# Nanobody swaps against Desulfobacula predicted outer membrane protein A

The target is predicted outer membrane protein A from Desulfobacula.

Target sequence: MIQKTALLVWVAFLVSTSFLWADEVRFQTTSDEMVKELTRPPVKYRSFTSKKRTIAVAERINNKMEKTIVVVDENLDVPKLKIRIEFDYDSSALKKSSYTLLKEVGTALMSNAIKDKTIMINGHTDSDGTQAYNLKLSFDRADSVKAYLIAAFNLPENKLQIRGYGELLPLKPNTSTDNKQINRRVEFEIVNR

Starting nanobody, numbered sequentially along the chain: QVQLVESGGGLVQAGGSLRLSCAASGSSISGAHMGWYRQAPGKERELVAAIMPYDITFYADSVKGRFTISRDNAKNTVYLQMNSLKPEDTAVYYCNFYGKIYSGSDSYWVSYWGKGTPVTVSS

The two are predicted to dock like this:
């Protein structure tokens, strides 16, 4: 009885200490942080495992949503803003609470360091629903963010591109409500550095 | 197809007030990003004020505290109240509708513009 209890305690402790692969996700909240992130150099990590993946994404081609293929190198840490933009449930309509974060994003995009760059807006979902549904939802969410930034900051149409990743590039396992909330996000990156 | 008709422009002396109206037809403004832009001779068109869903508003620095954008969804109309007008406010004022349009299962964001209403502020 006592040995089984002690073993369970030790097993739980080892599992807790081995949870390092679930790295803390950093979300930017200020325009200064956002400029700093977007202007840093990319970092290539050595790894014992291949980290290149082919992912089907949604992009705008000829004013329509089309599926395309991108290659993601997970050993390459590319500068990306991670913004927790809130939407109504199962919707691409922005919540009022997203106003402050998007104002910071727009301020960052108008900075001297970023103003001449083309920006990709990447939509991401959790795993609830089908992959096809989530591909469209993520695309429509990115499009709503683009529309807001254009209208609020008078940005040129061609400064902002959109891509929907659906559920295929999670930051955390889709195994808890908290993790799913982390995966429901919008990311920003420079297209042509 | 959305149509926008601006009205309320004209000649006013510095320090005066005008109220611009933009009546929209063909789509509801309630879900759209509505805006007022202006263009003075020899200058680029610039954003003056915008109103978003939830009545979230934005203003150019040059008009903050003097201009107020508002809307009446029941009348499908956007307003710009312009107070303490200055000669620098002289321009043609344009209403903009920026909204999502559906075509089958697809959707896309599109801009529609009014013809403009001239405003002249004399010193």
């Amino acid at each position: 009885m006592i040995q089984k209890t002690a073993l369970l305690v030790w097993v739980a402790f080892l599992v807790s200490t081995s949870f390092l692969w679930a790295d803390e996700v950093r979300f930017q909240t200020t325009s200064d942080e956002m400029v700093k992130e977007l202007t840093r150099p990319p970092v290539k990590y050595r790894s014992f495992t291949s980290k290149k993946r082919t992912i089907a994404v949604a992009e705008r081609i000829n004013n329509k949503m089309e599926k395309t293929i991108v290659v993601v190198d997970e050993n390459l840490d590319v500068p990306k803003l991670k913004i927790r933009i809130e939407f109504d449930y199962d919707s691409s309509a922005l919540k009022k609470s997203s106003y402050t974060l998007l104002k910071e994003v727009g301020t960052a995009l108008m900075s001297n360091a970023i103003k001449d760059k083309t920006i990709m807006i990447n939509g991401h979902t959790d795993s609830d629903g089908t992959q096809a549904y989530n591909l469209k939802l993520s695309f429509d969410r990115a499009d709503s963010v683009k529309a807001y930034l254009i209208a609020a900051f008078n940005l040129p149409e061609n400064k902002l591109q959109i891509r929907g990743y659906g559920e295929l590039l999670p930051l955390k396992p889709n195994t808890s409500t908290d993790n799913k909330q982390i995966n429901r996000r919008v990311e920003f990156e420079i297209v042509n550095r | 197809q959305v149509q926008l008709v601006e009205s309320g422009g004209g000649l006013v002396q510095a320090g005066g007030s005008l109220r611009l109206s933009c009546a929209a037809s063909g789509s509801s403004i309630s879900g759209a990003h509505m805006g007022w832009y202006r263009q003075a001779p020899g200058k680029e068109r610039e954003l003056v004020a915008a109103i978003m869903p939830y009545d979230i508003t934005f203003y150019a620095d040059s008009v903050k505290g003097r201009f107020t954008i508002s809307r009446d969804n029941a009348k499908n109309t956007v307003y710009l109240q312009m107070n303490s007008l200055k000669p620098e406010d002289t321009a043609v004022y344009y209403c903009n509708f920026y909204g999502k349009i559906y075509s089958g299962s697809d959707s896309y964001w599109v801009s529609y513009w009014g013809k403009g209403t001239p405003v002249t502020v004399s010193s």

Every structure and outcome here reflects a computed view of the interface, not a laboratory measurement.

## Candidate 1: M52L

Under M52L, in CDR2, the predicted affinity of the binder moves sharply downward. In the starting design, M52 lies against target Y148, A151 and A152, a largely hydrophobic patch on a helix. With leucine, the nanobody cannot be placed reliably on the target.

Leucine is also hydrophobic, so the likely problem is shape: its shorter, forked side chain may fit less well than flexible methionine. The starting design remains the incumbent, meaning the best design so far and the base for each new candidate.

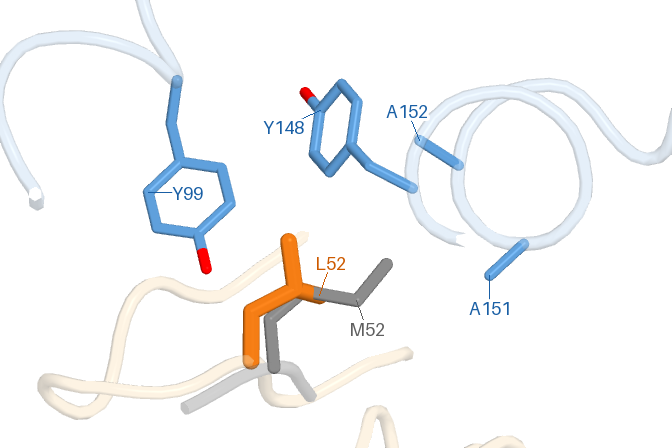
M52L beside target Y99, Y148, A151 and A152, with the old side chain in gray, the new one in orange and target residues in blue. These views use one predicted model apiece and draw its polar contacts as dashes; a bond that most other predictions lack is treated as absent in the text.

## Candidate 2: H33Y

The complex formed by the target and the binder bearing H33Y is predicted to be much tighter than with the incumbent. This CDR1 position rests on target A147, Y148 and A151 both before and after the swap. Elsewhere, binder F58 gains a contact with target F153.

The small side chains of the two target alanines leave room for a ring to lie close to the helix. Tyrosine's larger ring plausibly covers that surface better than the more polar ring of histidine. H33Y is carried forward.

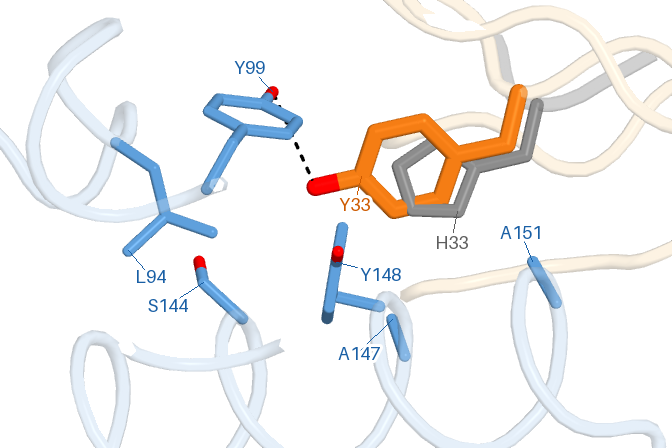
H33Y with target L94, Y99, S144, A147, Y148 and A151.

## Candidate 3: Y33G, A50F and F58Y

This candidate combines Y33G with the CDR2 swaps A50F and F58Y, and it is modelled as a far looser binder than the incumbent. Beforehand, binder Y33 covers target A147, Y148 and A151, binder A50 just grazes target A151, and binder F58 meets target K103, Y148, A152 and F153. Afterward, no dependable binding mode emerges.

Glycine removes the ring at position 33, while phenylalanine at 50 may crowd the helix and tyrosine at 58 adds a hydroxyl to accommodate. Their effects cannot be separated, and none is kept.

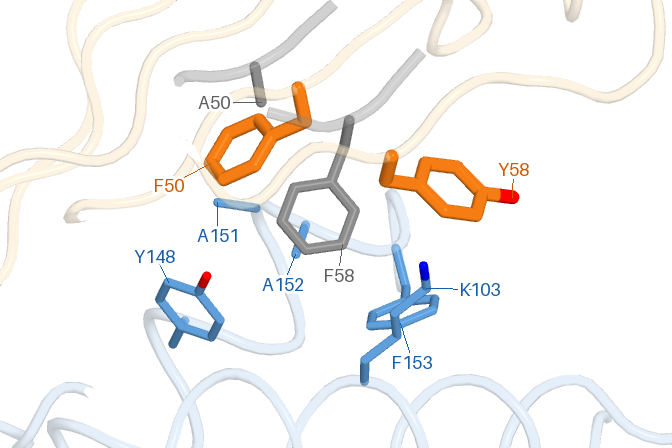
F58Y and A50F with target K103, Y148, A151, A152 and F153.

## Candidate 4: I56D, Y98L and W109Q

Under I56D, Y98L and W109Q, the computed affinity falls steeply. In the incumbent, I56 of CDR2 touches target Y99. In CDR3, Y98 lies on target A147 and I150, and W109 spans target D143, S144 and A147.

The candidate has no trustworthy placement on the target. Adding a charge at a nonpolar contact and removing two aromatic side chains probably costs too much packing, though no single swap can be blamed. The incumbent stays.

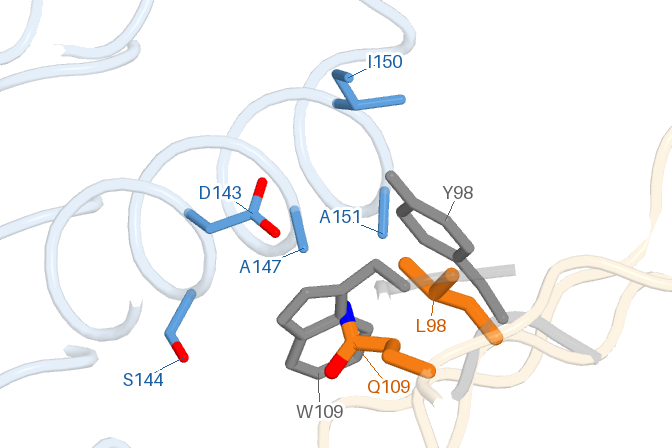
W109Q and Y98L, laid onto the earlier design's pose, with target D143, S144, A147, I150 and A151.

## Candidate 5: S105Q

The complex with the binder bearing S105Q is expected to be about as tight as with the incumbent. This CDR3 residue forms a hydrogen bond to target K136 through its backbone, and glutamine keeps that bond. A backbone contact can survive a change of side chain, which may be why the swap matters so little. It is not carried forward.

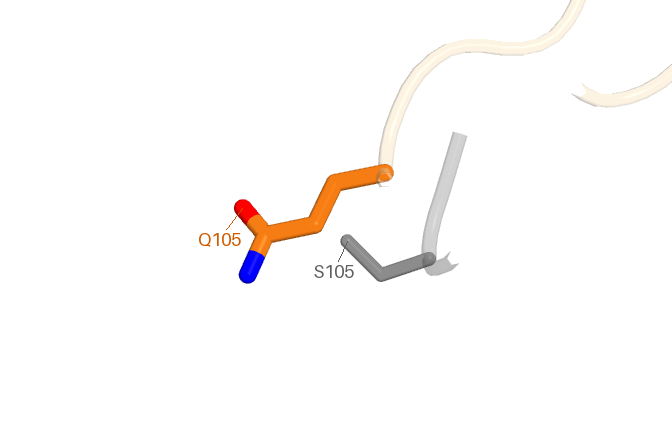
S105Q on the binder, with no target residue near enough to be drawn.

## Candidate 6: W109N

The swap under evaluation is W109N, and the result is predicted to be a much looser binder than the incumbent. Tryptophan's packing across target D143, S144 and A147 gives way to a hydrogen bond from asparagine to D143. Binder K100 trades its hydrogen bond to target S92 for a salt bridge with target D143. Binder Y98 gains a hydrogen bond to target E157, and binder Y37 meets target N154.

The new contacts do not make up the loss. Polar groups must give up water to pair with each other, so they may return less than a broad indole ring buried against the helix. The incumbent keeps W109.

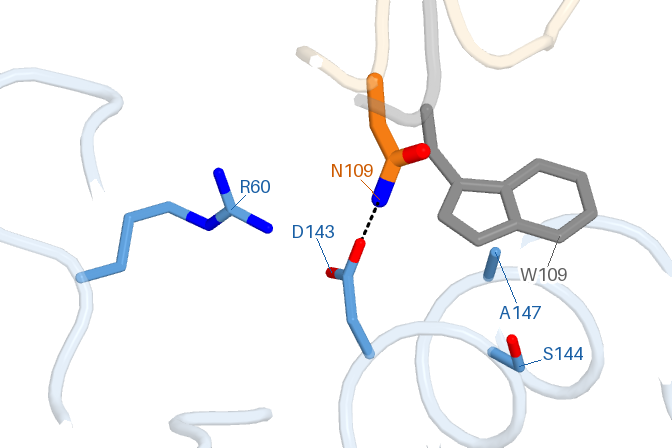
W109N with target R60, D143, S144 and A147.

## Candidate 7: D106Q and V110A

Under D106Q and V110A, both in CDR3, the modelled affinity moves upward. Binder D106 only brushes target K136, whereas Q106 lies against target strand residues K64 and M65 and forms a hydrogen bond to the M65 backbone. Neither valine nor alanine at binder position 110 makes a lasting target contact.

The rest of the interface also shifts. Binder Y54 gains a hydrogen bond to the backbone of target L94 and a contact with target K95, and binder Y98 reaches target A151. Binder L47 leaves target N154, and binder M52 leaves target A151 and A152.

Glutamine's longer, neutral side chain seems well suited to reaching the strand, but V110A could also contribute by changing how the loop sits. Both swaps enter the incumbent.

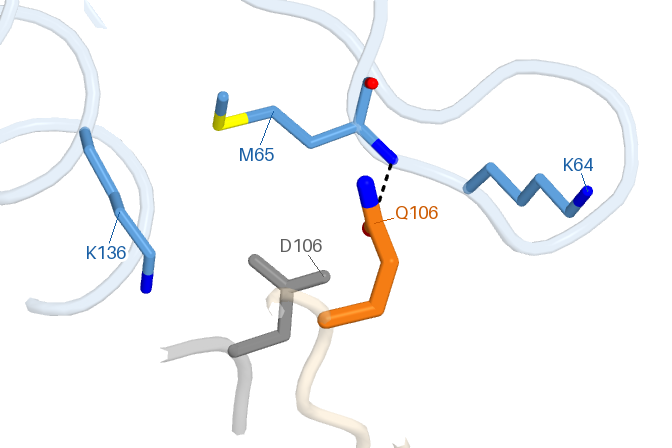
D106Q with target K64, M65 and K136.

## Candidate 8: M52F and Y98R

The complex with the binder bearing M52F and Y98R is computed to be far looser than with the incumbent. Binder M52 touches target Y99 and Y148, while its replacement F52 sits on target Y148, A151 and A152. At binder position 98, packing against target A147, I150 and A151 is exchanged for a salt bridge with target E157.

Both new contacts look chemically reasonable and do not by themselves explain so large a drop, although losing the tyrosine's packing may play a part. The incumbent is unchanged.

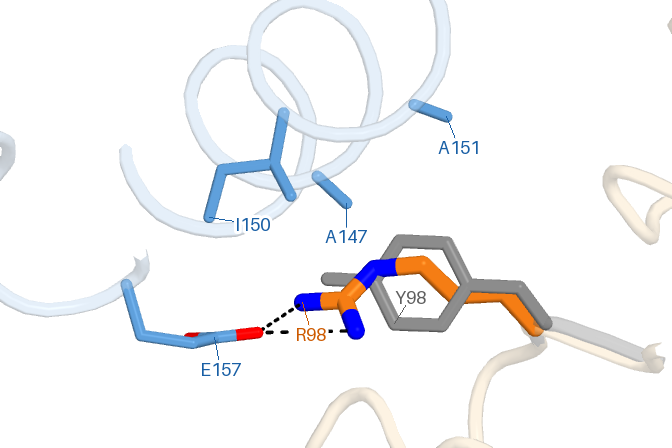
Y98R with target A147, I150, A151 and E157.

## Candidate 9: M52F, F58N and Y98R

Here M52F, F58N and Y98R are evaluated together, and the result is a tighter predicted binder than the incumbent. Binder F52 keeps methionine's contacts with target Y99 and Y148 and adds A151 and A152. Binder R98 again trades the tyrosine's packing for a salt bridge with target E157. Binder F58 has no persistent target contact in the current incumbent, whereas N58 forms a hydrogen bond to the backbone of target A152.

Elsewhere, binder L47 regains target N154 and binder S107 gains a hydrogen bond to target D140. Binder Y54 loses its bond to the backbone of target L94.

Only F58N separates this candidate from the previous one, so it accounts for the reversal in this background. The smaller, polar asparagine may both anchor to the helix backbone and leave room for F52 to settle. Its effect without the other two swaps is unknown. All three are carried forward.

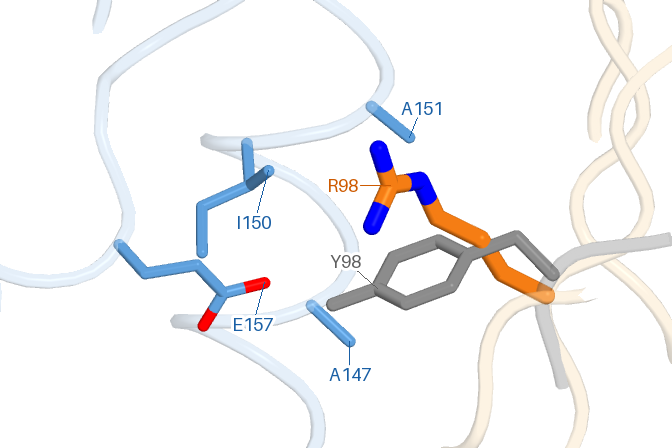
Y98R in the three-swap candidate, with target A147, I150, A151 and E157.

## Candidate 10: S107A

Under S107A, in CDR3, the predicted affinity hardly moves. Alanine lacks the hydroxyl that bonds to target D140 and makes no consistent target contact of its own. Binder Q106 also loses its packing against target M65. The serine's hydrogen bond appears to be worth little, perhaps because water serves the aspartate about as well. The incumbent retains S107.

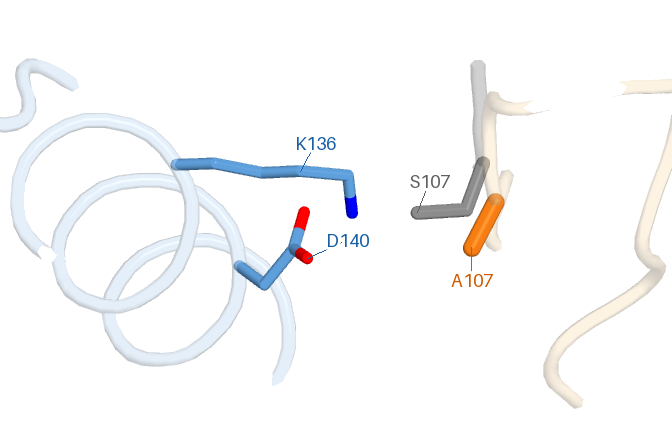
S107A with target K136 and D140.

## Candidate 11: Y33K

The complex with the binder bearing Y33K is expected to be much looser than with the incumbent. The ring that covers target A147, Y148 and A151 is gone, and the position of the nanobody becomes uncertain. Lysine offers no flat face and would bring a charge onto a mostly nonpolar patch, either of which could explain the loss. Y33 stays in the binder.

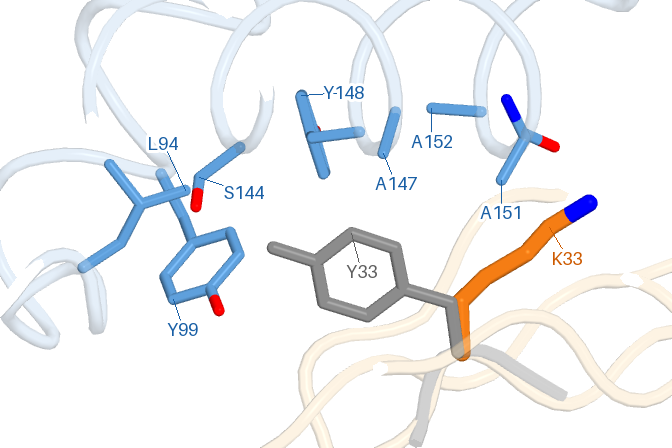
Y33K, laid onto the earlier design's pose, among target residues including A147, Y148 and A151.

## Candidate 12: I56L, T57W and S105R

This candidate carries I56L, T57W and S105R, and it is modelled as a looser binder than the incumbent. Each swapped position keeps its contact: 56 rests on target Y99, the backbone of 57 bonds to target K103, and 105 only skims target K136.

The losses appear elsewhere. Binder F52 no longer packs against target Y99, nor binder Y54 against target K95, nor binder Q106 against target M65. The swaps may nudge the loops out of position, but which one is responsible is unclear. None is kept.

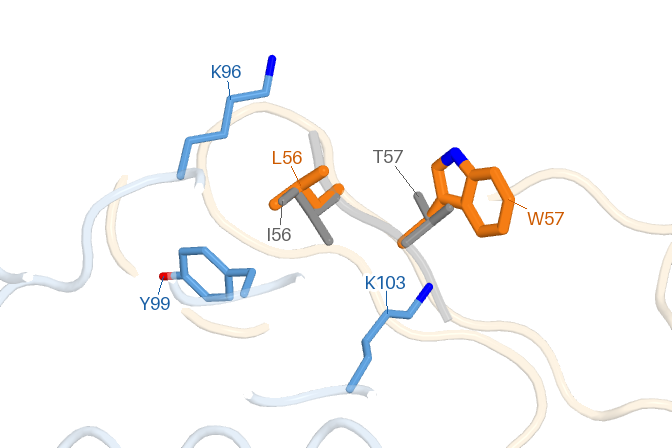
I56L and T57W with target K96, Y99 and K103.

## Candidate 13: F52W and Y54W

Under F52W and Y54W, the computed affinity drops a long way. In the incumbent, F52 fits against target Y99, Y148, A151 and A152, and binder Y54 lies along target K95, K96 and Y99. With two tryptophans, no convincing complex is predicted.

Both positions remain aromatic, which suggests that one or both indoles are too bulky for these closely spaced CDR2 sites. The incumbent stands.

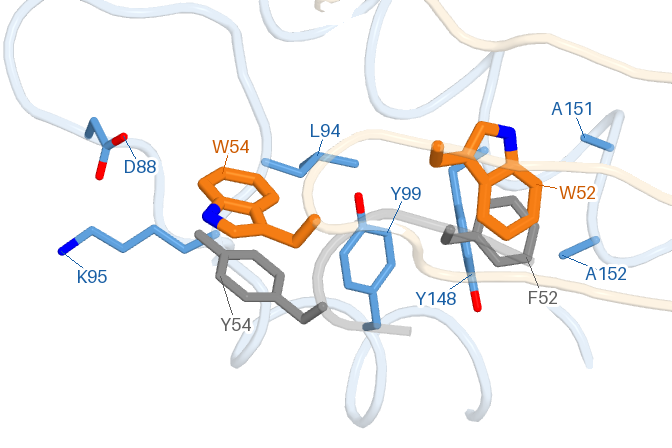
F52W and Y54W among target residues including K95, Y99, Y148, A151 and A152.

## Candidate 14: Y33I, F52V and Y54R

The complex with the binder bearing Y33I, F52V and Y54R is predicted to be far looser than with the incumbent. The three outgoing rings cover the target from A147, Y148, A151 and A152 across to K95, K96 and Y99. Without them, the binder has no well-defined placement.

Isoleucine and valine are hydrophobic but branch near the backbone and probably cannot cover the same area. Arginine would also bring positive charge near two target lysines. The share of each swap is unknown, and all are dropped.

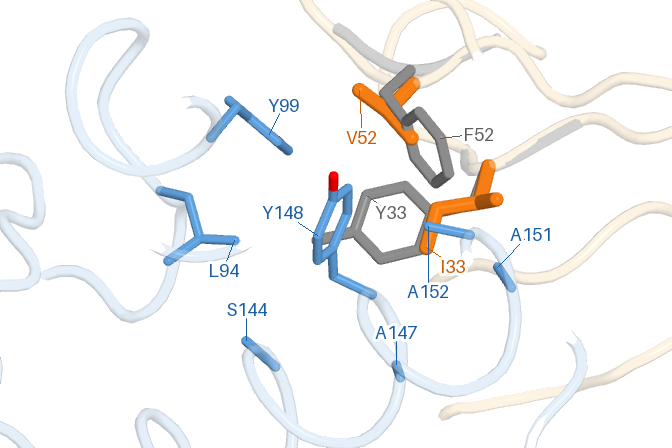
Y33I and F52V, laid onto the earlier design's pose, among target residues including Y99, A147, Y148, A151 and A152.

## Candidate 15: Y33H, F52M and R98Y

The swaps evaluated are Y33H, F52M and R98Y, which restore three starting residues, and the result is a much looser predicted binder than the incumbent. Binder H33 keeps the tyrosine's contacts with target A147, Y148 and A151. Binder M52 touches target Y148 and A152 but misses Y99 and A151. Binder Y98 returns to target A147 and I150 at the cost of the salt bridge with E157, and the hydrogen bond from binder S107 to target D140 disappears.

The drop agrees with the earlier advantage of tyrosine over histidine at position 33, though the other two swaps may add to it. The incumbent is retained.

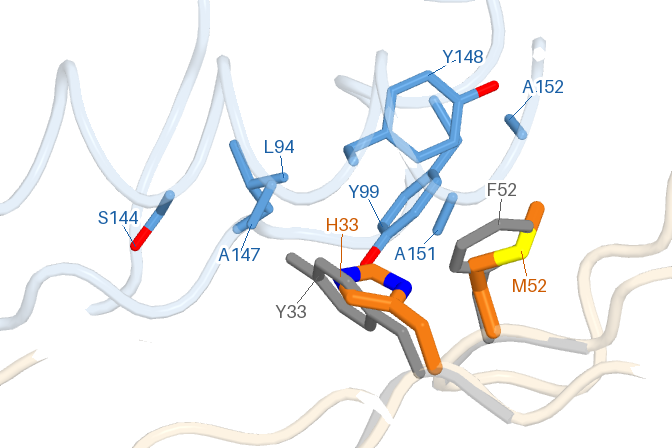
Y33H and F52M among target residues including Y99, A147, Y148, A151 and A152.

## The resulting design

The best design overall is candidate 9, which differs from the start by H33Y, M52F, F58N, Y98R, D106Q and V110A. It is predicted to bind far more tightly than the starting nanobody, and its interface is modelled with confidence.

Final sequence: QVQLVESGGGLVQAGGSLRLSCAASGSSISGAYMGWYRQAPGKERELVAAIFPYDITNYADSVKGRFTISRDNAKNTVYLQMNSLKPEDTAVYYCNFRGKIYSGSQSYWASYWGKGTPVTVSS

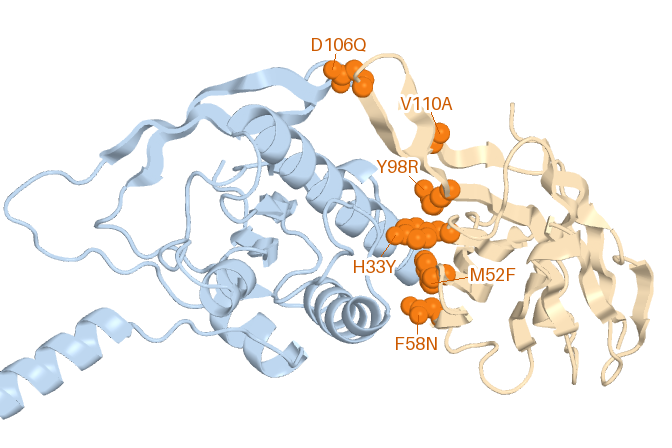
The whole final complex, with the target in pale blue, the binder in pale orange and the side chains that differ from the start as orange spheres.

## What this target wants from a binder

The predictions favor aromatic coverage of the target helix that carries D143, S144, A147, Y148, A151 and A152. Single swaps give the clearest support to tyrosine at binder position 33 and tryptophan at 109. Binder Y54 and I56 extend the packing to the area around target Y99.

Phenylalanine at binder position 52 and arginine at 98, which pairs with target E157, are favored as a set with asparagine at 58, which bonds to the backbone of target A152. The same pair is strongly disfavored when 58 remains phenylalanine. Glutamine at binder position 106, tested only alongside V110A, adds contact with the target strand at K64 and M65. Binder positions 105 and 107 appear more tolerant, accepting glutamine and alanine respectively with little change.

The predictions argue against lysine at binder position 33, leucine at 52 and asparagine at 109. They also disfavor removing several interface rings at once, or enlarging both 52 and 54 to tryptophan. Extra hydrogen bonds and salt bridges do not reliably raise predicted affinity here, and they appear most useful when the aromatic packing at 33, 52 and 109 is in place.